Designing a minibinder against a capsule polysaccharide biosynthesis protein

The site on this capsule polysaccharide biosynthesis protein, from a Verrucomicrobiota bacterium, mixes aliphatic and aromatic side chains with polar loops and exposed backbone. A binder has to cover the greasy parts without leaving polar groups buried and unpartnered. All structures and binding effects described here are computed, and none has been measured.

The target sequence is: MIFFGTPFLLIHNVSPDVYVERLNSCLDYLRRNFSGHALIYRPHPNETNEADRLKLNGFRIEEDREAAELYFLRNYQTITAVFSVSSTVSRTALNNGINGYAMYPVFPFTTQQLEFFAGVMGDVPVEFTINDLNSPPVPYHISEASQTSHEDKFVGRLGEPSLPRCDWPTSFAS

The starting design, a helical minibinder of 74 residues, is: GRKMSFEDLQAMMSDIMNIDSDDDQEAALDDLEEEIEEADFEDDEDRERVRRVFRIFKRMVRIYLRRKRRRRRQ

Predicted starting complex, target first:
């Protein structure tokens, strides 16, 4: 699985200490739920000094410079899950047939900030959004037709019955 | 030009997030972009930090508005 970093001070008034604590709680959540899996942290190119305070034990740091879309196209067979706080990269993963997750609800954002982030993500599976660090991520199925869309073309698409869900975290390689 | 801190940027972005009118929100986004281009910064590092964060925010607002308009059409 891969966690994509987001610049700390993007558009919210959460203090640096609180942001780092919540982000470290997210990283711990991923270590607990994906033990035995390859854990990759991709720093945002514009991350600040707050990134030095992250607890990245168990994560391989991958400072790849390629665009997320290209990275997913080349590596989709080996990527089981993609996580971010509020980055559209999680939606891009979904558009490329990879389970994407956004963790912004576990941060002390205002109601308006939460609604803005939800609006940015758009129409996503309920499993996409992580709102409780005591519940493991739930795998969800993505139709093949969704996998060929690199643009937001979900408008007018009807949900096909998904293939049976794969259990996590033991299904990383499959 | 007026001095702009990163905290000034955060406050302005937060205000833009709260604008309900699509046209007003886009206009406010354009106004902030112009202000950033004309602003004086303490150093080049602050200037680049503000520009990078604003570009991310601009993209997010554009995505937000596109999806909001799509929901209205449904």
């Amino acid at each position: 699985m891969i966690f994509f970093g987001t610049p700390f001070l993007l558009i919210h008034n959460v203090s640096p200490d609180v942001y780092v604590e919540r982000l470290n709680s997210c990283l711990d959540y991923l270590r607990r739920n994906f033990s035995g899996h390859a854990l990759i942290y991709r720093p945002h190119p514009n991350e600040t000094n707050e990134a030095d305070r992250l607890k990245l034990n168990g994560f391989r740091i991958e400072e790849d410079r390629e665009a997320a879309e290209l990275y997913f196209l080349r590596n989709y067979q080996t990527i089981t899950a993609v996580f971010s706080v509020s980055s559209t990269v999680s939606r891009t993963a979904l558009n490329n047939g990879i389970n994407g997750y956004a963790m912004y609800p576990v941060f002390p954002f205002t109601t308006q900030q939460l609604e803005f982030f939800a609006g940015v993500m758009g129409d996503v599976p309920v499993e996409f959004t992580i709102n409780d660090l005591n519940s493991p991520p739930v795998p969800y199925h993505i139709s093949e037709a969704s996998q060929t869309s690199h643009e937001d073309k979900f408008v007018g698409r009807l949900g096909e019955p998904s293939l049976p869900r794969c259990d996590w975290p033991t299904s990383f390689a499959s | 030009g007026r001095k702009m801190s990163f905290e000034d940027l955060q406050a302005m972005m937060s205000d833009i997030m709260n604008i309900d009118s699509d046209d007003d929100q886009e206009a406010a986004l354009d106004d902030l972009e112009e202000e950033i281009e004309e602003a004086d910064f303490e150093d080049d590092e602050d200037r680049e930090r503000v520009r990078r964060v604003f570009r991310i925010f601009k993209r997010m607002v554009r995505i937000y508005l596109r999806r909001k308009r799509r929901r209205r059409r449904q």

The binder meets the target with helices 1 and 3. Each round makes substitutions in the best design so far, the incumbent, and is judged against it.

Round 1 makes M17I in helix 1, where the methionine lies against target I11, Q113 and F116. Predicted affinity rises, and the variant becomes the incumbent. The binder shifts, with I17 meeting target L10, Q112, Q113 and F116, and binder Q10 gaining a hydrogen bond to the backbone of target F8. A compact, branched side chain probably fills this spot with less flexibility to lose.

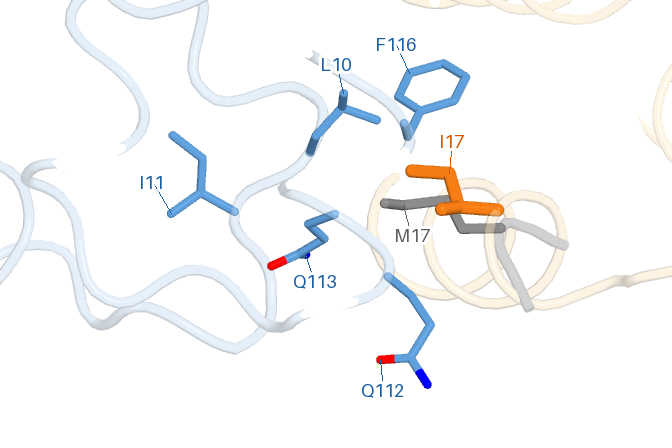
M17I beside target L10, I11, Q112, Q113 and F116, with the old side chain gray, the new one orange and target residues blue. These views use one predicted model apiece and draw its polar contacts as dashes; the text goes by what most predictions agree on, which may be fewer bonds.

Round 2 pairs F57L and M60S in helix 3. The phenylalanine rests on target L9 and L10, the methionine on target F116, F117 and V120. The variant underperforms badly in silico, and no reliable pose emerges. Both substitutions remove hydrophobic bulk, so either could be responsible.

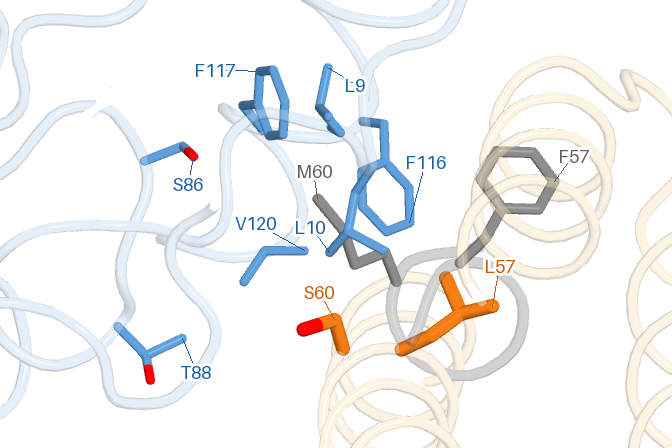
F57L and M60S with target L9, L10, F116, F117 and V120.

Round 3 combines M60N, at that same methionine, with Y64F, whose tyrosine lies on target F116 and G119. The modelled interface deteriorates. F64 keeps the tyrosine's partners, while N60 loses target F117. An amide on a hydrophobic patch is the likelier cost, though the missing hydroxyl may also matter.

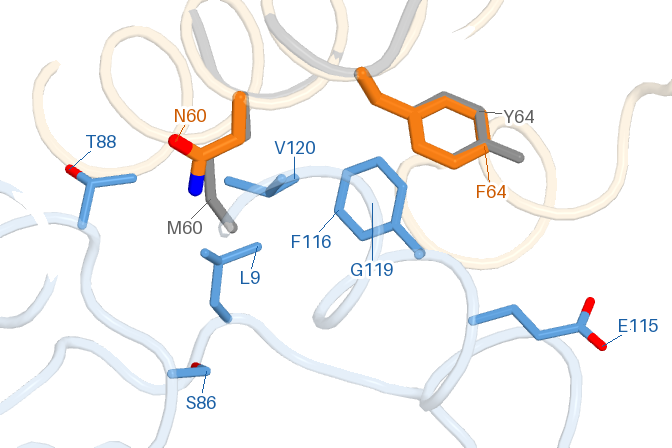
M60N and Y64F near target F116, G119 and V120.

Round 4 brings E7R and V61G. In helix 1, E7 only grazes target H12; in helix 3, V61 sits against target F116. Predicted affinity falls steeply. R7 finds no lasting partner, G61 hardly reaches F116, and binder Q10 slips off target H12. Glycine plausibly costs both packing and helix stability, but the charge reversal could contribute.

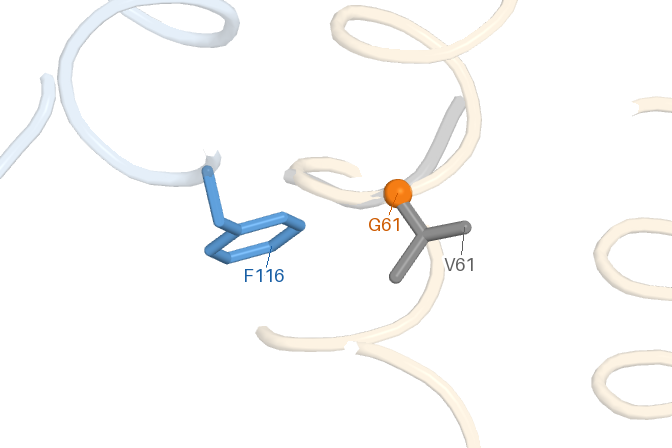
V61G next to target F116.

Round 5 tests Q10I alone. The glutamine leans on target H12 and hydrogen bonds to the backbone of target F8. The substitution is predicted to diminish binding. In a shifted pose, I10 touches target L10 and I11, and new polar contacts form elsewhere. These apparently fail to repay the lost backbone bond, which an isoleucine side chain cannot make.

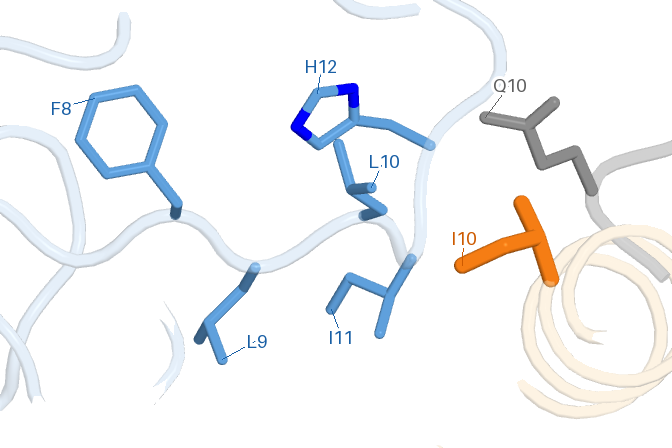
Q10I among target F8, L9, L10, I11 and H12.

In round 6, V61Q and I63M replace helix 3 residues that contact target F116 and V120, respectively. The modelled interface deteriorates severely, leaving no trustworthy pose. Both designs that give up V61 have now suffered, suggesting a need for a small hydrophobe there, although neither changes it alone.

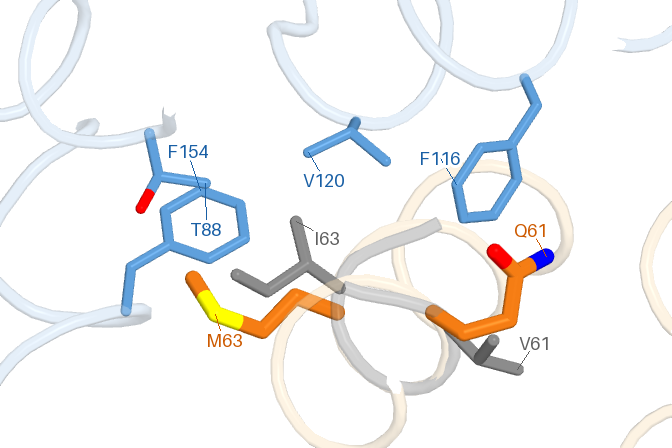
V61Q and I63M, laid onto the earlier design's pose, near target T88, F116, V120 and F154.

Round 7 introduces M13F and I17L in helix 1. M13 touches target L9, and I17 touches target L10, Q112, Q113 and F116. The pair underperforms in silico. The binder moves: F13 stays on L9, while L17 keeps F116, trades L10 and Q113 for target H12, and makes a backbone hydrogen bond with Q112. Binder Q10 loses its bond to target F8, so the altered shapes may seat the helix less well.

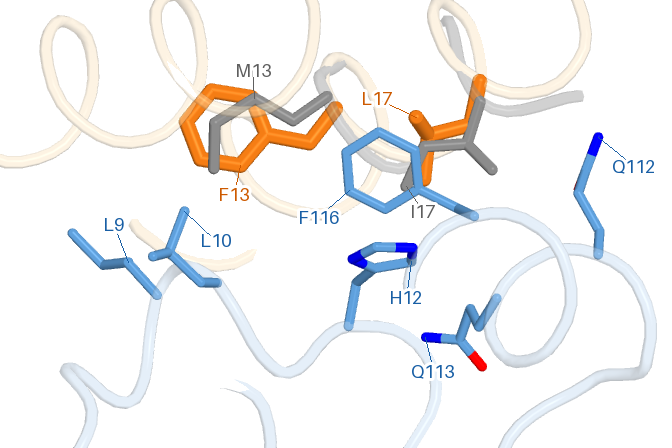
M13F and I17L with target L9, L10, H12, Q112, Q113 and F116.

Round 8 makes E7D and R59F. E7 brushes target H12, and R59, in helix 3, brushes target T88 and V155. Predicted affinity is essentially unchanged. D7 remains marginal, and F59 settles on target F154 without evident benefit. Both positions seem peripheral.

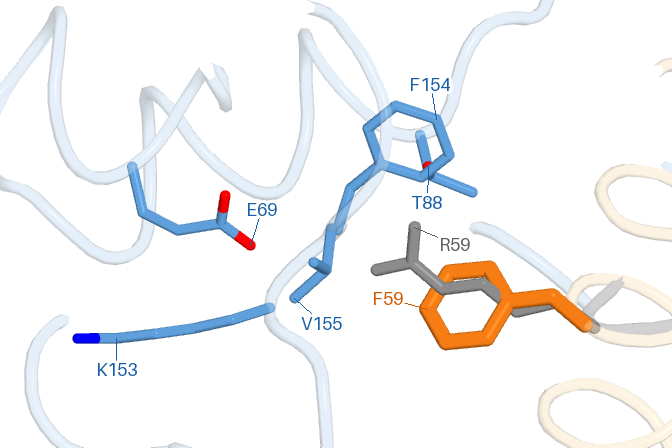
R59F near target T88, F154 and V155.

Round 9 tries I63L and R70K in helix 3, where I63 contacts target V120 and R70 sits near the like charge of target K153. The variant performs about as well as the incumbent in silico. L63 only skims target T88 and V120, and K70 has no stable contact. Looser packing might offset reduced repulsion, or both effects may be small.

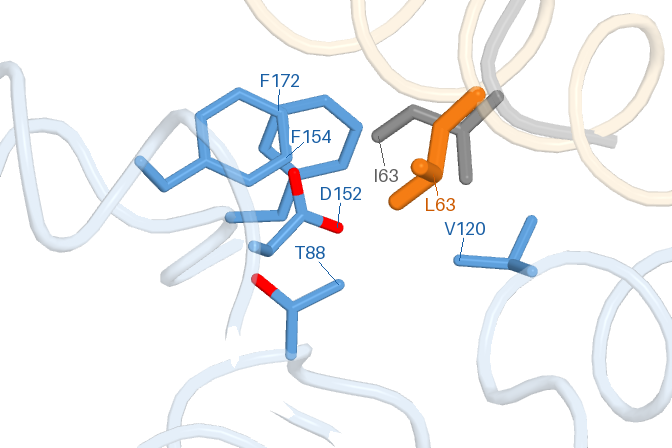
I63L near target T88, V120 and F154.

Round 10 makes the single substitution F57I, removing the ring that rests on target L9 and L10. This is predicted to diminish binding sharply. I57 contacts target I11 instead, and binder Q10 loses target H12. Hydrophobicity alone is evidently insufficient; the position probably needs an aromatic ring's breadth, which would also fit the outcome with leucine in round 2.

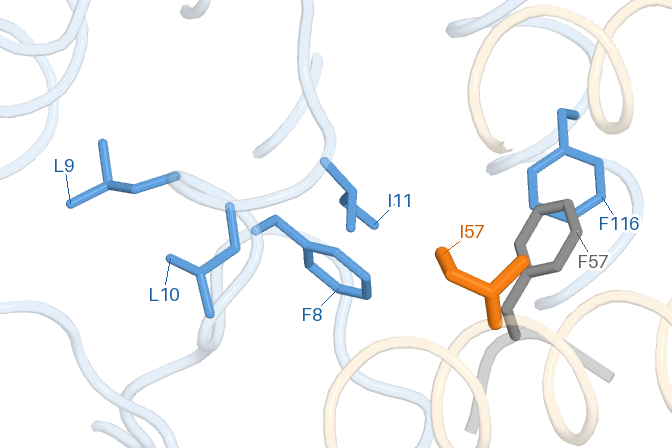
F57I with target L9, L10 and I11.

Round 11 joins I17F to R59S. The isoleucine nestles against target L10, Q112, Q113 and F116, whereas the arginine scarcely reaches target T88 and V155. Predicted affinity falls a long way, and the binder cannot be placed with confidence. Since position 59 has already accepted a very different residue, crowding by the ring at 17 is the stronger suspect.

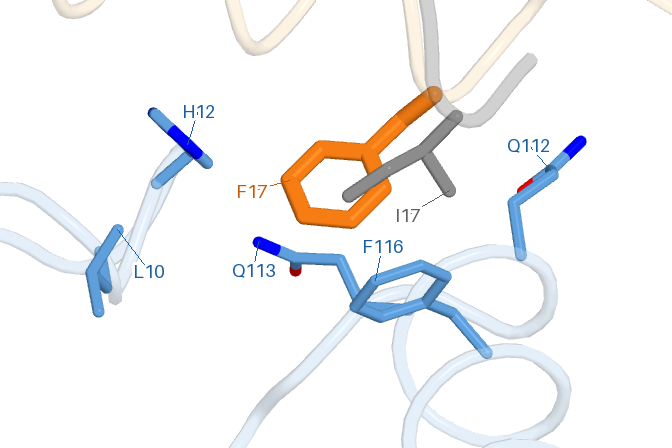
I17F beside target L10, H12, Q112, Q113 and F116.

Round 12 isolates position 59 with R59D, reversing the charge at that glancing contact with target T88 and V155. The modelled interface holds about level. D59 has no persistent partner, and binder S14 picks up target H12. This tolerance strengthens the inference that I17F caused the previous loss.

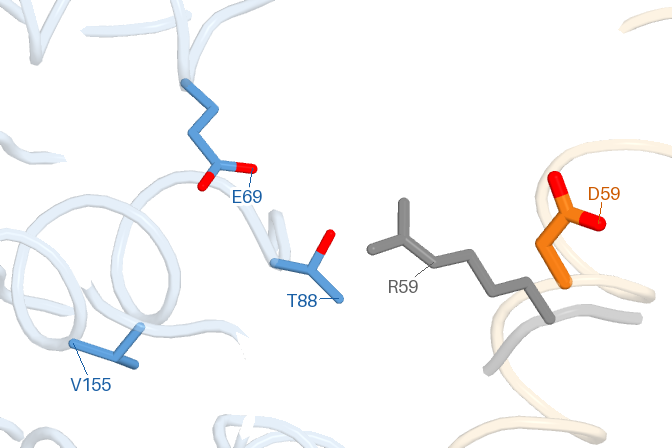
R59D near target E69, T88 and V155.

Round 13 combines M13F with R67I. M13 lies on target L9. R67, in helix 3, hydrogen bonds to the backbone of target V120 and M121 and rests on target G122 and F154, despite the like charge of target R91 nearby. The variant underperforms heavily in silico. The pose shifts and F13 adds target H12, but I67 makes only faint contacts. Losing the arginine's hydrogen bonds is a likely cause, although M13F also featured in an earlier setback.

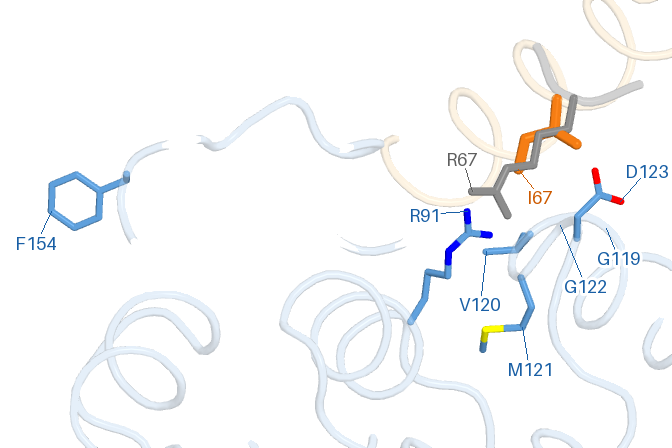
R67I with target R91, V120, M121, G122 and F154.

Round 14 makes F6L in helix 1 and I56E in helix 3. F6 hardly meets target F8, and I56 rests on target P7. The pair is predicted to boost binding, and both substitutions enter the incumbent. As the binder resettles, L6 contacts target L9, while E56 lies along target L10 and hydrogen bonds to target H44. Binder S14 also bonds to target N13, and binder M13 moves to target H12. Glutamate may suit this boundary by offering both a nonpolar stem and a polar tip, but the credit cannot be divided.

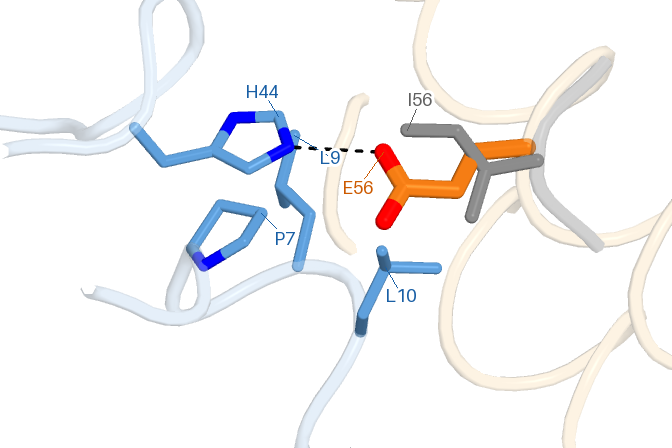
I56E among target P7, L9, L10 and H44.

Round 15 tries F57Y and Y64W. F57 now lies on target H12, and Y64 on target F116 and G119. Predicted affinity barely moves. Both new rings keep those partners, and binder R67 adds a hydrogen bond to the backbone of target G119. Retaining aromatic character seems sufficient at both positions.

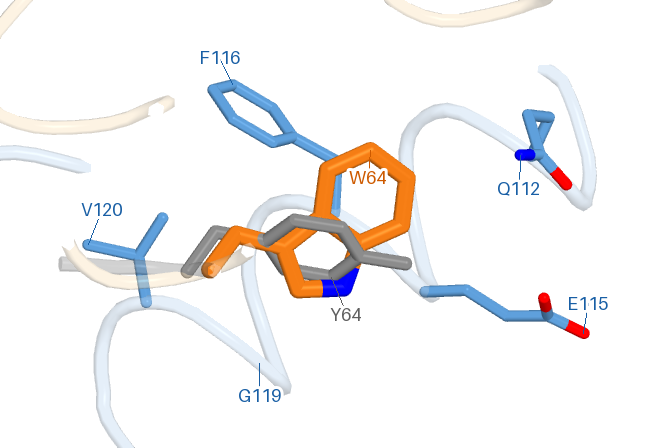
Y64W near target F116, G119 and V120.

Round 16 brings N18E in helix 1 and R49L in helix 3. N18 just brushes target Q112, while R49 contacts target L9, N46 and T48. The modelled interface improves, and both substitutions are carried forward. E18 lies against Q112 and hydrogen bonds to target T110; L49 keeps L9 and N46 but releases T48. Glutamate's extra reach and leucine's nonpolar match to L9 are both plausible contributors.

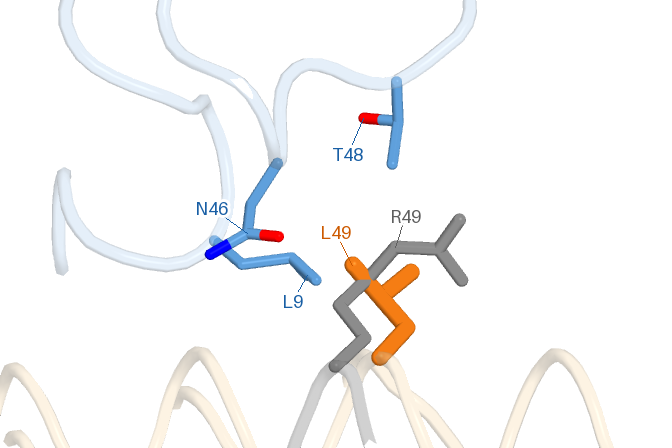
R49L with target L9, N46 and T48.

Round 17 makes A11S in helix 1 and Q25K in helix 2, where neither original residue has a lasting target contact. Predicted binding stays much the same, so the incumbent stands. The new residues find no partners either. Binder I17 loses its contact with target H12 and its backbone bond with target Q112, for reasons the contacts leave unexplained.

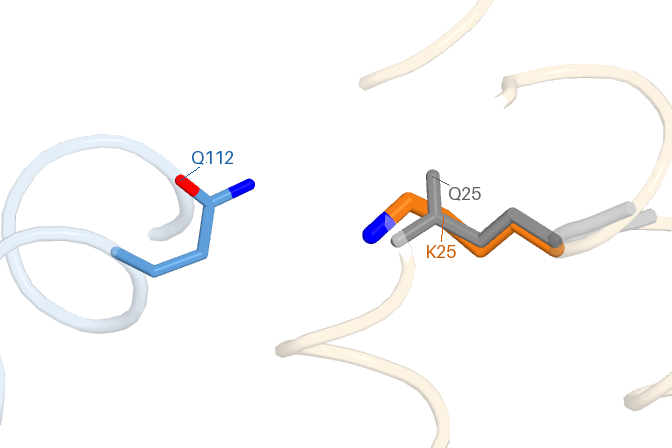
Q25K shown with target Q112.

The best design overall comes from round 16 and carries F6L, M17I, N18E, R49L and I56E. It far outperforms the starting design in silico, and its interface is modelled with confidence.

Its sequence is: GRKMSLEDLQAMMSDIIEIDSDDDQEAALDDLEEEIEEADFEDDEDRELVRRVFREFKRMVRIYLRRKRRRRRQ

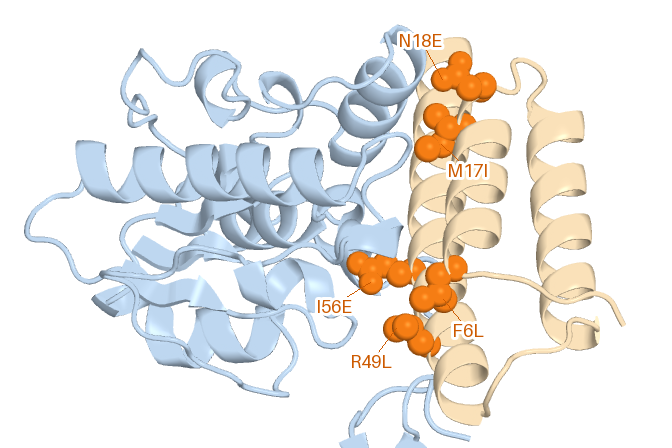
The whole final complex, with the target pale blue, the binder pale orange and side chains that differ from the start as orange spheres.

The predictions favor a hydrophobic core over target F116, F117 and V120, supplied by binder I17, M60, V61 and an aromatic residue at 64, with another aromatic at 57 beside target H12. Around that core they favor polar side chains that reach specific partners: binder Q10 to the backbone of target F8 and I11, R67 to the backbone of target V120 and M121, E56 to target H44, and E18 to target T110. Leucines at binder positions 6 and 49 cover target L9, though each arrived together with one of those glutamates. Binder position 59 is permissive, and 11 and 25 appear so.

The clearest things to avoid are isoleucine in place of the binder's ring at 57 or its glutamine at 10. On evidence from paired substitutions, the predictions also disfavor polar residues at 60, glycine or glutamine at 61, phenylalanine at 13 or 17, and removing the arginine at 67.